Researcher: The target is the multidrug resistance operon repressor from Marinomonas spartinae: MEDQALALRSLFIGSIDSLKIAMKKAMMEQNISGSPLLFFVLDHIQNIPNCTALDISQKMHRDKGQVTRVIKELIDKGLVTKQINQRDRRSNFIFLTEEGKAYHRILKHADNDAITLMKTNISSEELDTFLRVGQRMLQNIQSHIKEP

The starting binder is a nanobody, numbered sequentially along its chain: DVQLVESGGGLVQPGGSLRLSCAASGRSISFNLVGWFRQAPGKAREFVVAIAPSGRIEDAVSLEGRFTISRDNAKNTVYLQINSLRPEDTAVYYCASDYDLLFDADDLGKFARYWGQGTLVTVSS

Backbone model:
Amino acid sequence: MEDQALALRSLFIGSIDSLKIAMKKAMMEQNISGSPLLFFVLDHIQNIPNCTALDISQKMHRDKGQVTRVIKELIDKGLVTKQINQRDRRSNFIFLTEEGKAYHRILKHADNDAITLMKTNISSEELDTFLRVGQRMLQNIQSHIKEP
Amino acid sequence: DVQLVESGGGLVQPGGSLRLSCAASGRSISFNLVGWFRQAPGKAREFVVAIAPSGRIEDAVSLEGRFTISRDNAKNTVYLQINSLRPEDTAVYYCASDYDLLFDADDLGKFARYWGQGTLVTVSS
């Protein structure tokens, strides 16, 4: 019982950390600097129409001030740009530049490669079972968490 | 919120050793990336070493392995062992943490929300 709990914690923590390492290695092979954090922010900008910092903050469950600092880093790198929101001047729309789109594609491939490596020699049936059980574990925890 | 308090700094002679502590309160840091940074007078803050929840260590290559990080989750504390101290190691040492599982060490230095107040290490010349 306690051995199982340690194994579960180690599995989840280790899996996330290993995917980060695999993604970083793939980035290094392409002579590109980046991180999973930067990738997920860029991915949301790509996929959310008229994306704002608040949208990213809500989707990623992160402090808006922290998200704003990440966006500033991306602007300084020339990967992201802002445009004035004519309807609400308190927020700006955020877009990938052409360089940002190219950078995002490279990071997307690195992410896909890491996930593919993780699934090596695992059947669809095994993966489906793992996902089904994992989703139930998430649901059990989430049923005890109050949401505002 | 997490509150971080560094301790263990002081005056040491070259070649000596020190062990710094970063004690956390408020929330557990056992699932956090925790890192040590340092800032010498008049210089930018620089990354020293970090430990992931998995136990994986990231260190600054330029520091030649003289800095060792460890974690004691029961005490909610991270340690920095500094060996073979040199005058250029004189700095205020800070620990930083965030619960974000996506951070690497560079992200921690740039984006972490939780920083200690620092502890001064002085290596006599």
């Amino acid at each position: 019982m306690e051995d199982q709990a340690l194994a579960l914690r180690s599995l989840f923590i280790g899996s996330i950390d290993s995917l980060k390492i695999a993604m970083k290695k793939a980035m290094m092979e392409q002579n590109i600097s980046g991180s999973p954090l930067l990738f997920f922010v860029l991915d949301h900008i790509q996929n959310i129409p008229n994306c704002t910092a608040l949208d990213i903050s809500q989707k990623m469950h992160r402090d808006k001030g922290q998200v704003t600092r990440v966006i500033k880093e991306l602007i300084d790198k020339g990967l992201v740009t802002k445009q004035i929101n004519q309807r609400d001047r308190r927020s700006n729309f955020i877009f990938l530049t052409e360089e940002g789109k190219a950078y995002h594609r490279i990071l997307k491939h690195a992410d896909n490669d890491a996930i593919t490596l993780m699934k090596t020699n695992i059947s669809s049936e095994e993966l489906d079972t793992f996902l089904r059980v994992g989703q139930r574990m998430l649901q059990n925890i989430q049923s005890h968490i109050k949401e505002p | 919120d997490v509150q971080l308090v560094e301790s263990g700094g002081g005056l040491v002679q070259p070649g000596g050793s020190l062990r710094l502590s970063c004690a956390a309160s408020g929330r557990s840091i056992s699932f956090n990336l925790v890192g040590w940074f340092r800032q010498a007078p008049g210089k930018a803050r620089e990354f020293v070493v970090a430990i992931a929840p998995s136990g994986r260590i990231e260190d600054a290559v330029s520091l030649e392995g003289r800095f060792t990080i460890s974690r004691d989750n029961a005490k909610n504390t991270v340690y920095l062992q500094i060996n073979s101290l040199r005058p250029e190691d004189t700095a205020v040492y800070y620990c930083a943490s965030d619960y974000d599982l996506l951070f690497d060490a560079d992200d921690l230095g740039k984006f972490a929300r939780y920083w200690g107040q620092g502890t001064l290490v002085t290596v006599s010349s």

Modeller: All structures and binding outcomes here are computed predictions, not measurements.

Researcher: The first variant is Phe103Met/Arg113Leu, in the binder's CDR3 loop. Phe103 rests against target Leu37 and hydrogen-bonds through its backbone to target Lys20, while Arg113 lies against target Asp63 and Gln66. What happens?

Modeller: Predicted binding is stronger, and this becomes the running best. Met103 and Leu113 keep the same partners, so the contacts don't explain the gain or show which replacement supplies it.

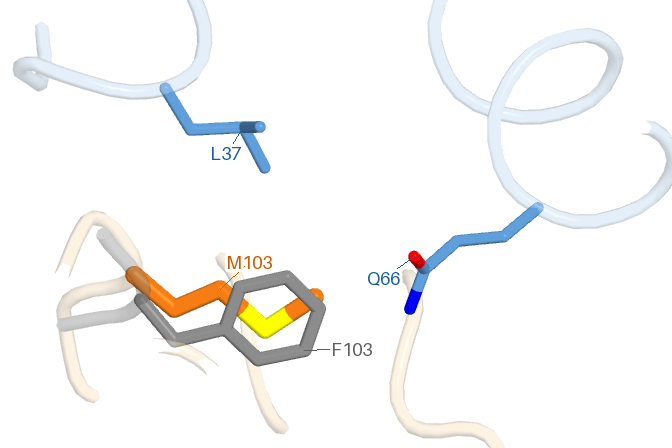
Phe103Met near target Leu37 and Gln66, with the old side chain gray, the new one orange and target residues blue. Throughout, dashed lines are the polar contacts of just the one model drawn; some don't hold up in repeat predictions, and the text doesn't count them.

Researcher: What about Ser54Ala/Asp100Tyr/Ala112Glu? Ser54, in CDR2, hydrogen-bonds to target Asp17. In CDR3, Asp100 forms a salt bridge with target Arg62, and Ala112 grazes target Arg69.

Modeller: It scores far below the running best, with no reliable placement on the target. Removing a hydrogen-bonding hydroxyl and a charge pair together may be responsible.

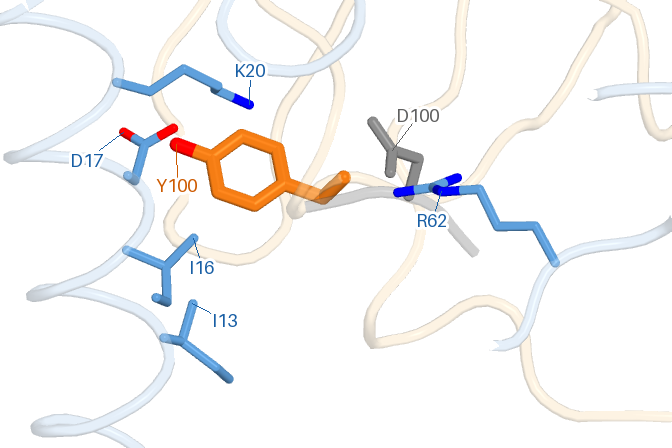
Asp100Tyr overlaid on the earlier design's pose, with target residues including Lys20 and Arg62.

Researcher: And Leu102Ile/Asp104Lys in CDR3? Leu102 sits against target Pro36, Leu37 and Phe40, and Asp104 pairs with target Lys24.

Modeller: Predicted binding is much weaker, and the bound arrangement is uncertain. A lysine facing target Lys24 would turn attraction into repulsion, and isoleucine's branch near the backbone may fit the hydrophobic patch less well.

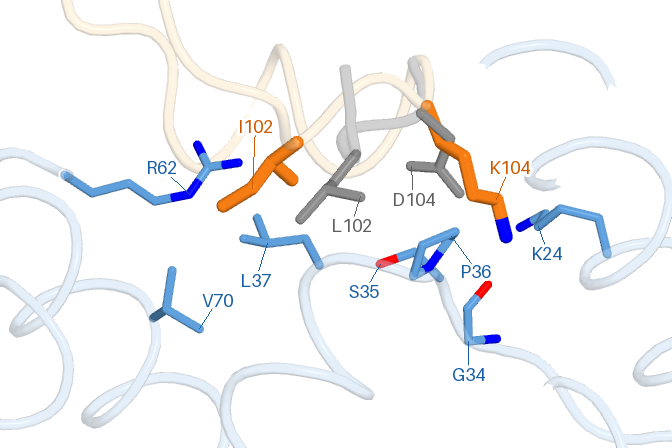
Leu102Ile/Asp104Lys overlaid on the earlier design's pose, near target Lys24, Pro36 and Leu37.

Researcher: Next is Leu101Arg/Lys110Leu/Leu113Thr, all in CDR3. Leu101 touches target Ile16 and makes a backbone hydrogen bond to target Lys20. Lys110 pairs with target Glu73, close to target Lys77, and Leu113 meets target Asp63 and Gln66.

Modeller: This falls far below the running best, and no convincing complex emerges. Plausibly, Arg101 brings positive charge too near target Lys20, while Leu110 gives up a salt bridge.

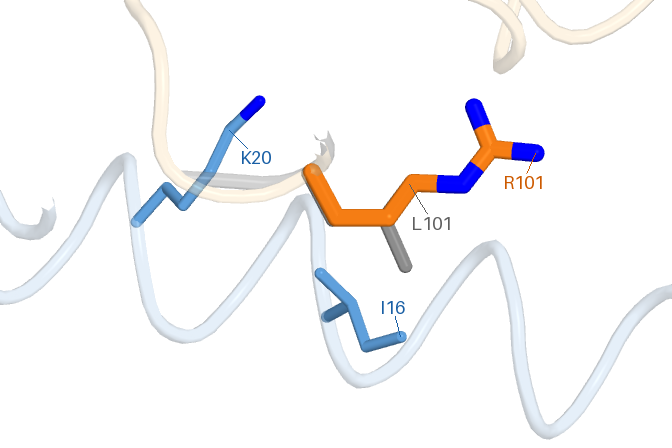
Leu101Arg with target Ile16 and Lys20.

Researcher: How does Ala52Val/Leu102Trp fare? Ala52, in CDR2, just reaches target Asp17, and Leu102 lies on target Pro36, Leu37 and Phe40.

Modeller: It scores above the running best, and both replacements carry forward. Trp102 keeps target Pro36 and Phe40, leaves Leu37, and reaches the target's Ile16, Leu19 and Lys20. Its broad ring probably spans these helical surfaces better than leucine can. Val52 only brushes target Asp17 and Lys20, though its contribution can't be separated.

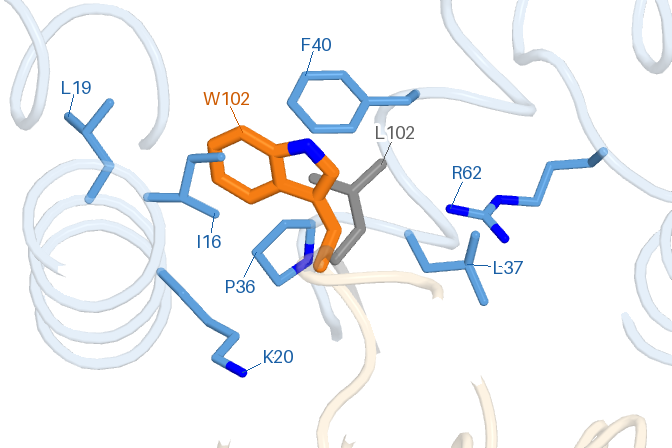
Leu102Trp among target Ile16, Leu19, Lys20, Pro36, Leu37 and Phe40.

Researcher: In CDR2, what about Pro53Met/Ser54Arg/Arg56Trp? Pro53 grazes target Ile13, and Ser54 hydrogen-bonds to target Asp17. Arg56 forms a salt bridge with that aspartate, touches target Ile21 and sits near target Lys20.

Modeller: Predicted binding is far weaker. Met53 contacts target Asp17, but neither Arg54 nor Trp56 holds a consistent contact. Losing both polar links to the aspartate is a likely cost.

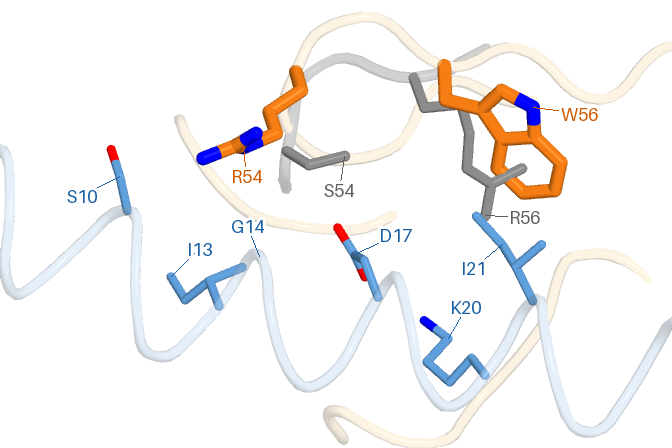
Ser54Arg/Arg56Trp near target Ile13, Asp17, Lys20 and Ile21.

Researcher: Then Phe31Leu/Leu33Tyr/Tyr99Pro. In CDR1, Phe31 rests on target Arg9 and Ile13, while Leu33 has no lasting contact. Tyr99, in CDR3, skims target His61, Arg62 and Asp63.

Modeller: Predicted binding is stronger, making this the running best. Leu31 only brushes its old partners, Tyr33 grazes target Lys20, and Pro99 has no regular partner. Elsewhere, binder Pro53 settles on target Ile13 and binder Asp104 on target Lys24. However, binder Ser54 loses its bond to target Asp17, binder Glu58 approaches that like charge, and binder Leu101 leaves target Ile16. These contacts don't clearly explain the gain; proline might help by stiffening CDR3.

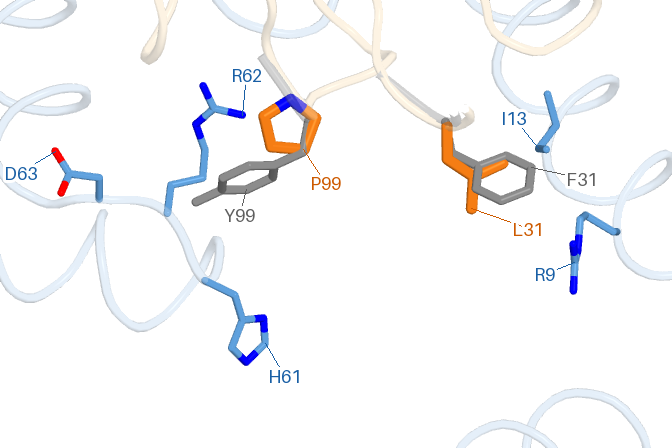
Phe31Leu/Tyr99Pro with target Arg9, Ile13, His61, Arg62 and Asp63.

Researcher: What does Tyr33Met/Phe111Leu do? Tyr33 grazes target Lys20. Phe111, in CDR3, lies against target Arg69, Val70 and Glu73, with backbone hydrogen bonds to target Gln66 and Arg69.

Modeller: It scores below the running best. Met33 makes no consistent contact, and Leu111 loses target Glu73 and the backbone bond to Arg69. Leucine probably covers this helix less fully than an aromatic ring.

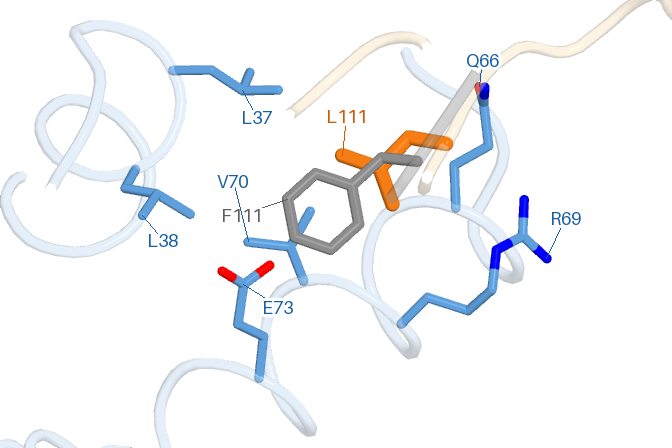
Phe111Leu beside target Gln66, Arg69, Val70 and Glu73.

Researcher: And Asp107Gly/Leu113Glu? Asp107, in CDR3, hydrogen-bonds to target Ser35 and touches target Leu37. Leu113 lies against target Asp63 and Gln66.

Modeller: Predicted binding is much weaker, with no dependable binding geometry. Glycine removes the side chain and may loosen the loop, while glutamate would probably be repelled by target Asp63.

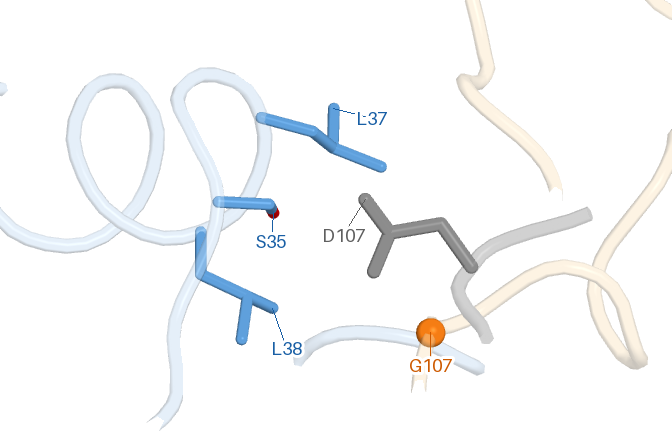
Asp107Gly overlaid on the earlier design's pose, near target Ser35, Leu37 and Leu38.

Researcher: How about Leu101Tyr/Phe111Leu? Leu101's backbone bonds to target Lys20, and Phe111 engages target Gln66, Arg69, Val70 and Glu73.

Modeller: The pair scores far below the running best. Tyr101 reaches target Ile13 and Ile16 but loses the backbone bond. Leu111 loses target Gln66 and Glu73, and binder Lys110 also stops packing against that glutamate. The new hydrophobic contacts apparently don't repay these losses.

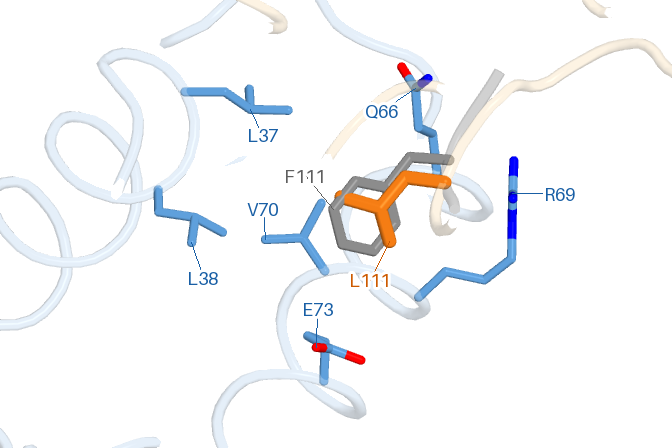
Phe111Leu with target Leu37, Gln66, Arg69, Val70 and Glu73.

Researcher: Next is Pro53Gly/Phe111Tyr. Pro53 rests on target Ile13, and Phe111's ring on target Arg69, Val70 and Glu73.

Modeller: Predicted binding is weaker. Tyr111 keeps both backbone bonds, touches target Leu37 and hydrogen-bonds to target Glu73. But Gly53 hardly reaches target Ile13, and binder Leu101 loses its bond to target Lys20. A more flexible CDR2 could be the cost, so tyrosine alone can't be blamed.

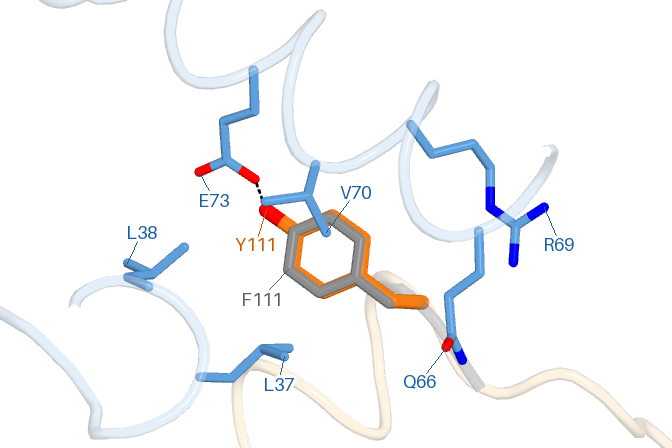
Phe111Tyr near target Leu37, Gln66, Arg69, Val70 and Glu73.

Researcher: What about Pro53Thr/Arg56Met? Pro53 touches target Ile13, while Arg56 pairs with target Asp17 and lies along target Ile21.

Modeller: That comes in below the running best. Both isoleucine contacts survive, but the salt bridge goes, as does binder Leu101's bond to target Lys20. Binder Ser54 gains hydrogen bonds to target Asp17, which seem not to make up for the charge pair.

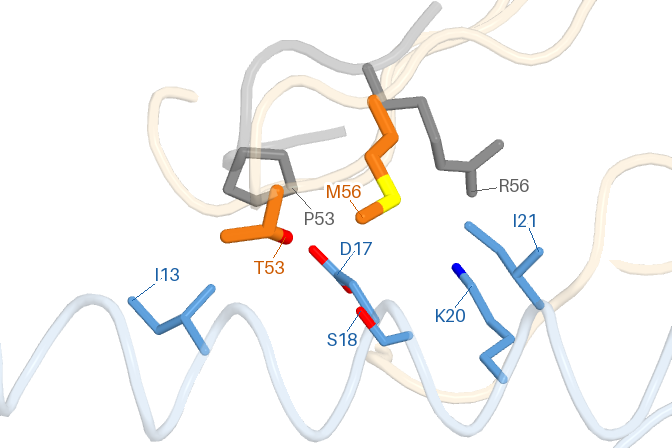
Pro53Thr/Arg56Met with target Ile13, Asp17, Lys20 and Ile21.

Researcher: And Asp98Arg/Ala112Tyr in CDR3? Asp98 hydrogen-bonds to target Gln66, and Ala112 lightly contacts target Gln66 and Arg69.

Modeller: Predicted binding is far weaker, and the binder has no well-defined position. Two bulky side chains may crowd this area, and arginine adds positive charge near a target surface that already carries Arg62 and Arg69.

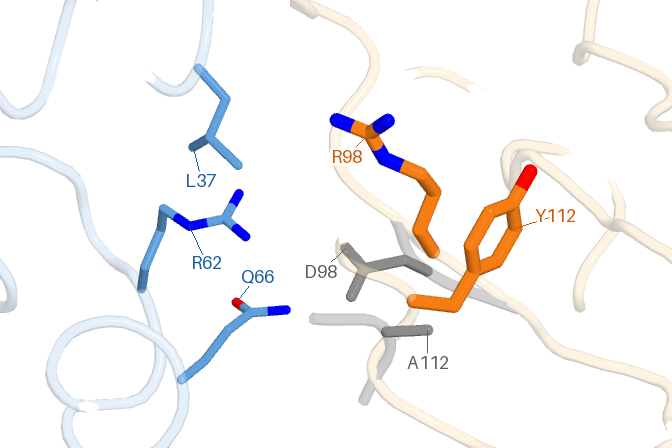
Asp98Arg/Ala112Tyr overlaid on the earlier design's pose, with target Leu37, Arg62 and Gln66.

Researcher: Then Asp100Gln/Leu101Glu/Phe111Asp. Asp100 pairs with target Arg62, Leu101's backbone bonds to target Lys20, and Phe111 covers target Arg69, Val70 and Glu73.

Modeller: It scores far below the running best. Gln100 touches target Arg62 without a salt bridge, and Glu101 keeps the backbone bond and meets target Ile16. Asp111 gains a salt bridge to target Arg69 but leaves Val70 and Glu73. Binder Trp102 and Met103 also lose target Pro36 and Leu37, respectively. The new charge pair seems a poor trade for hydrophobic packing.

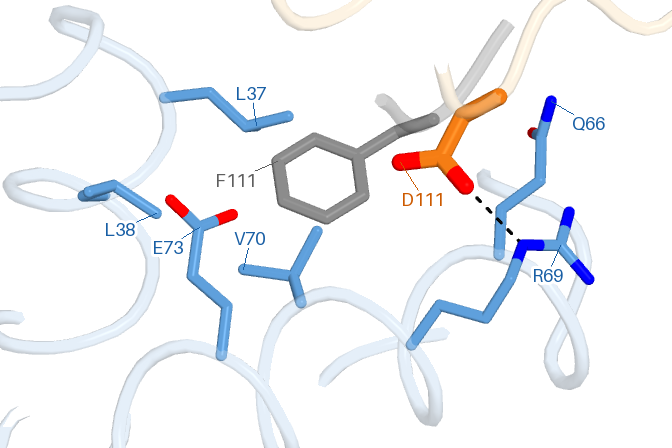
Phe111Asp beside target Gln66, Arg69, Val70 and Glu73.

Researcher: How does Asp107Asn/Leu113Tyr do? Asp107 bonds to target Ser35 and touches target Leu37, and Leu113 meets target Asp63 and Gln66.

Modeller: Predicted binding is much weaker. Asn107 keeps the hydrogen bond but loses target Leu37, while Tyr113 keeps both partners. Binder Asp98 loses its bond to target Gln66, perhaps displaced by the larger ring, and binder Pro53 leaves target Ile13. These changes only partly explain so large a drop.

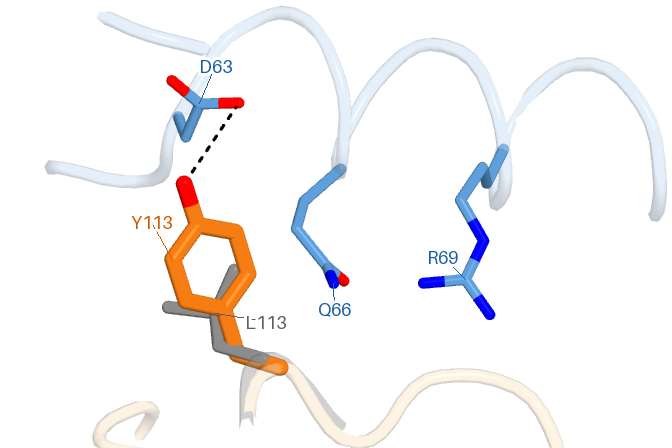
Leu113Tyr with target Asp63, Gln66 and Arg69.

Researcher: What about Leu31Met/Asp98Tyr? Leu31 skims target Arg9 and Ile13, and Asp98 hydrogen-bonds to target Gln66.

Modeller: This lands far below the running best. Met31 settles on target Ile13 as binder Pro53 leaves it, Tyr98 both bonds to and lies against target Gln66, and binder Asp104 loses target Ser35. The contacts give no clear cause, though position 98 may need a small or acidic side chain.

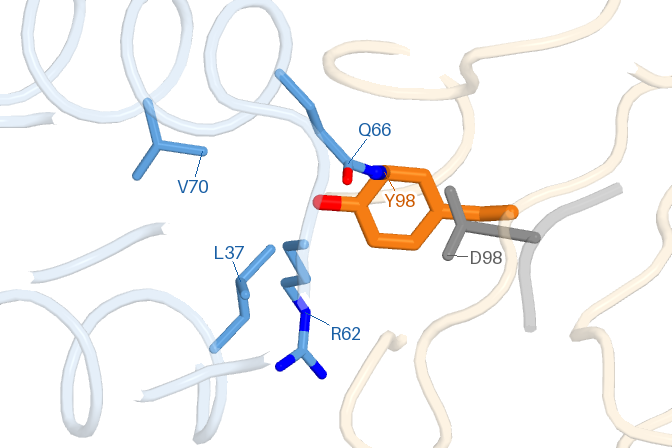
Asp98Tyr near target Leu37, Arg62, Gln66 and Val70.

Researcher: And Ser54Phe/Leu113Tyr? Ser54 now only brushes target Ile13 and Asp17, while Leu113 rests on target Asp63 and Gln66.

Modeller: Predicted binding is weaker. Phe54 lies against target Arg9, Ser10 and Ile13, and binder Leu101 also reaches that isoleucine, but Tyr113 loses target Gln66. Both variants with Tyr113 disturb a contact to that glutamine, suggesting the ring fits poorly.

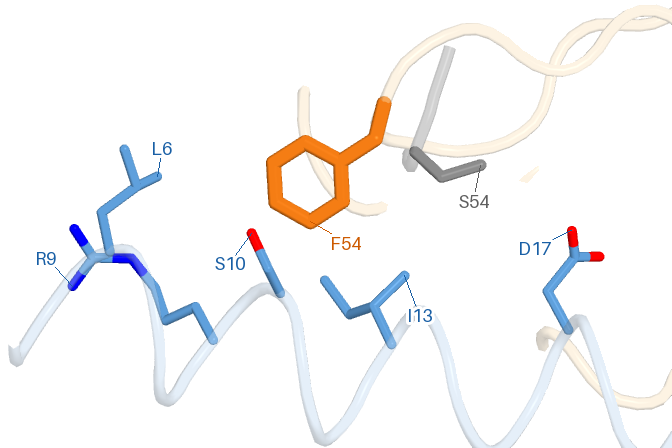
Ser54Phe with target Arg9, Ser10, Ile13 and Asp17.

Researcher: Which design is best overall?

Modeller: The one carrying Phe31Leu/Leu33Tyr/Ala52Val/Tyr99Pro/Leu102Trp/Phe103Met/Arg113Leu. It scores far above the start, with a confidently predicted interface. Its sequence is: DVQLVESGGGLVQPGGSLRLSCAASGRSISLNYVGWFRQAPGKAREFVVAIVPSGRIEDAVSLEGRFTISRDNAKNTVYLQINSLRPEDTAVYYCASDPDLWMDADDLGKFALYWGQGTLVTVSS

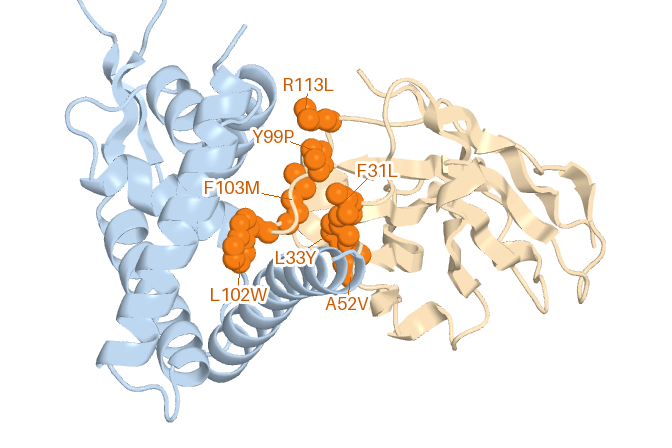
The final complex, with the target pale blue, the binder pale orange and side chains that differ from the start as orange spheres.

Researcher: What does this target want from a binder?

Modeller: The predictions favor an interface carried mainly by CDR3, with a hydrophobic center. That means a large aromatic at binder position 102 against target Ile16, Leu19, Pro36 and Phe40, phenylalanine at 111 over target Arg69, Val70 and Glu73, methionine at 103 on target Leu37, and leucine at 113 beside target Asp63 and Gln66. Backbone hydrogen bonds tie binder positions 101 and 103 to target Lys20, and 111 to target Gln66 and Arg69.

Around that center, they favor matched polar partners: binder Asp98, Asp100, Asp104 and Asp107 facing target Gln66, Arg62, Lys24 and Ser35, respectively, and binder Arg56 and Lys110 facing target Asp17 and Glu73. Binder Pro53 adds a contact with target Ile13.

They disfavor removing or reversing those charges, shrinking the side chain at 111, and placing bulky residues at 98 or tyrosine at 113. Extra contacts alone don't ensure stronger predicted binding. Since every variant combines replacements, each single-position preference remains an inference.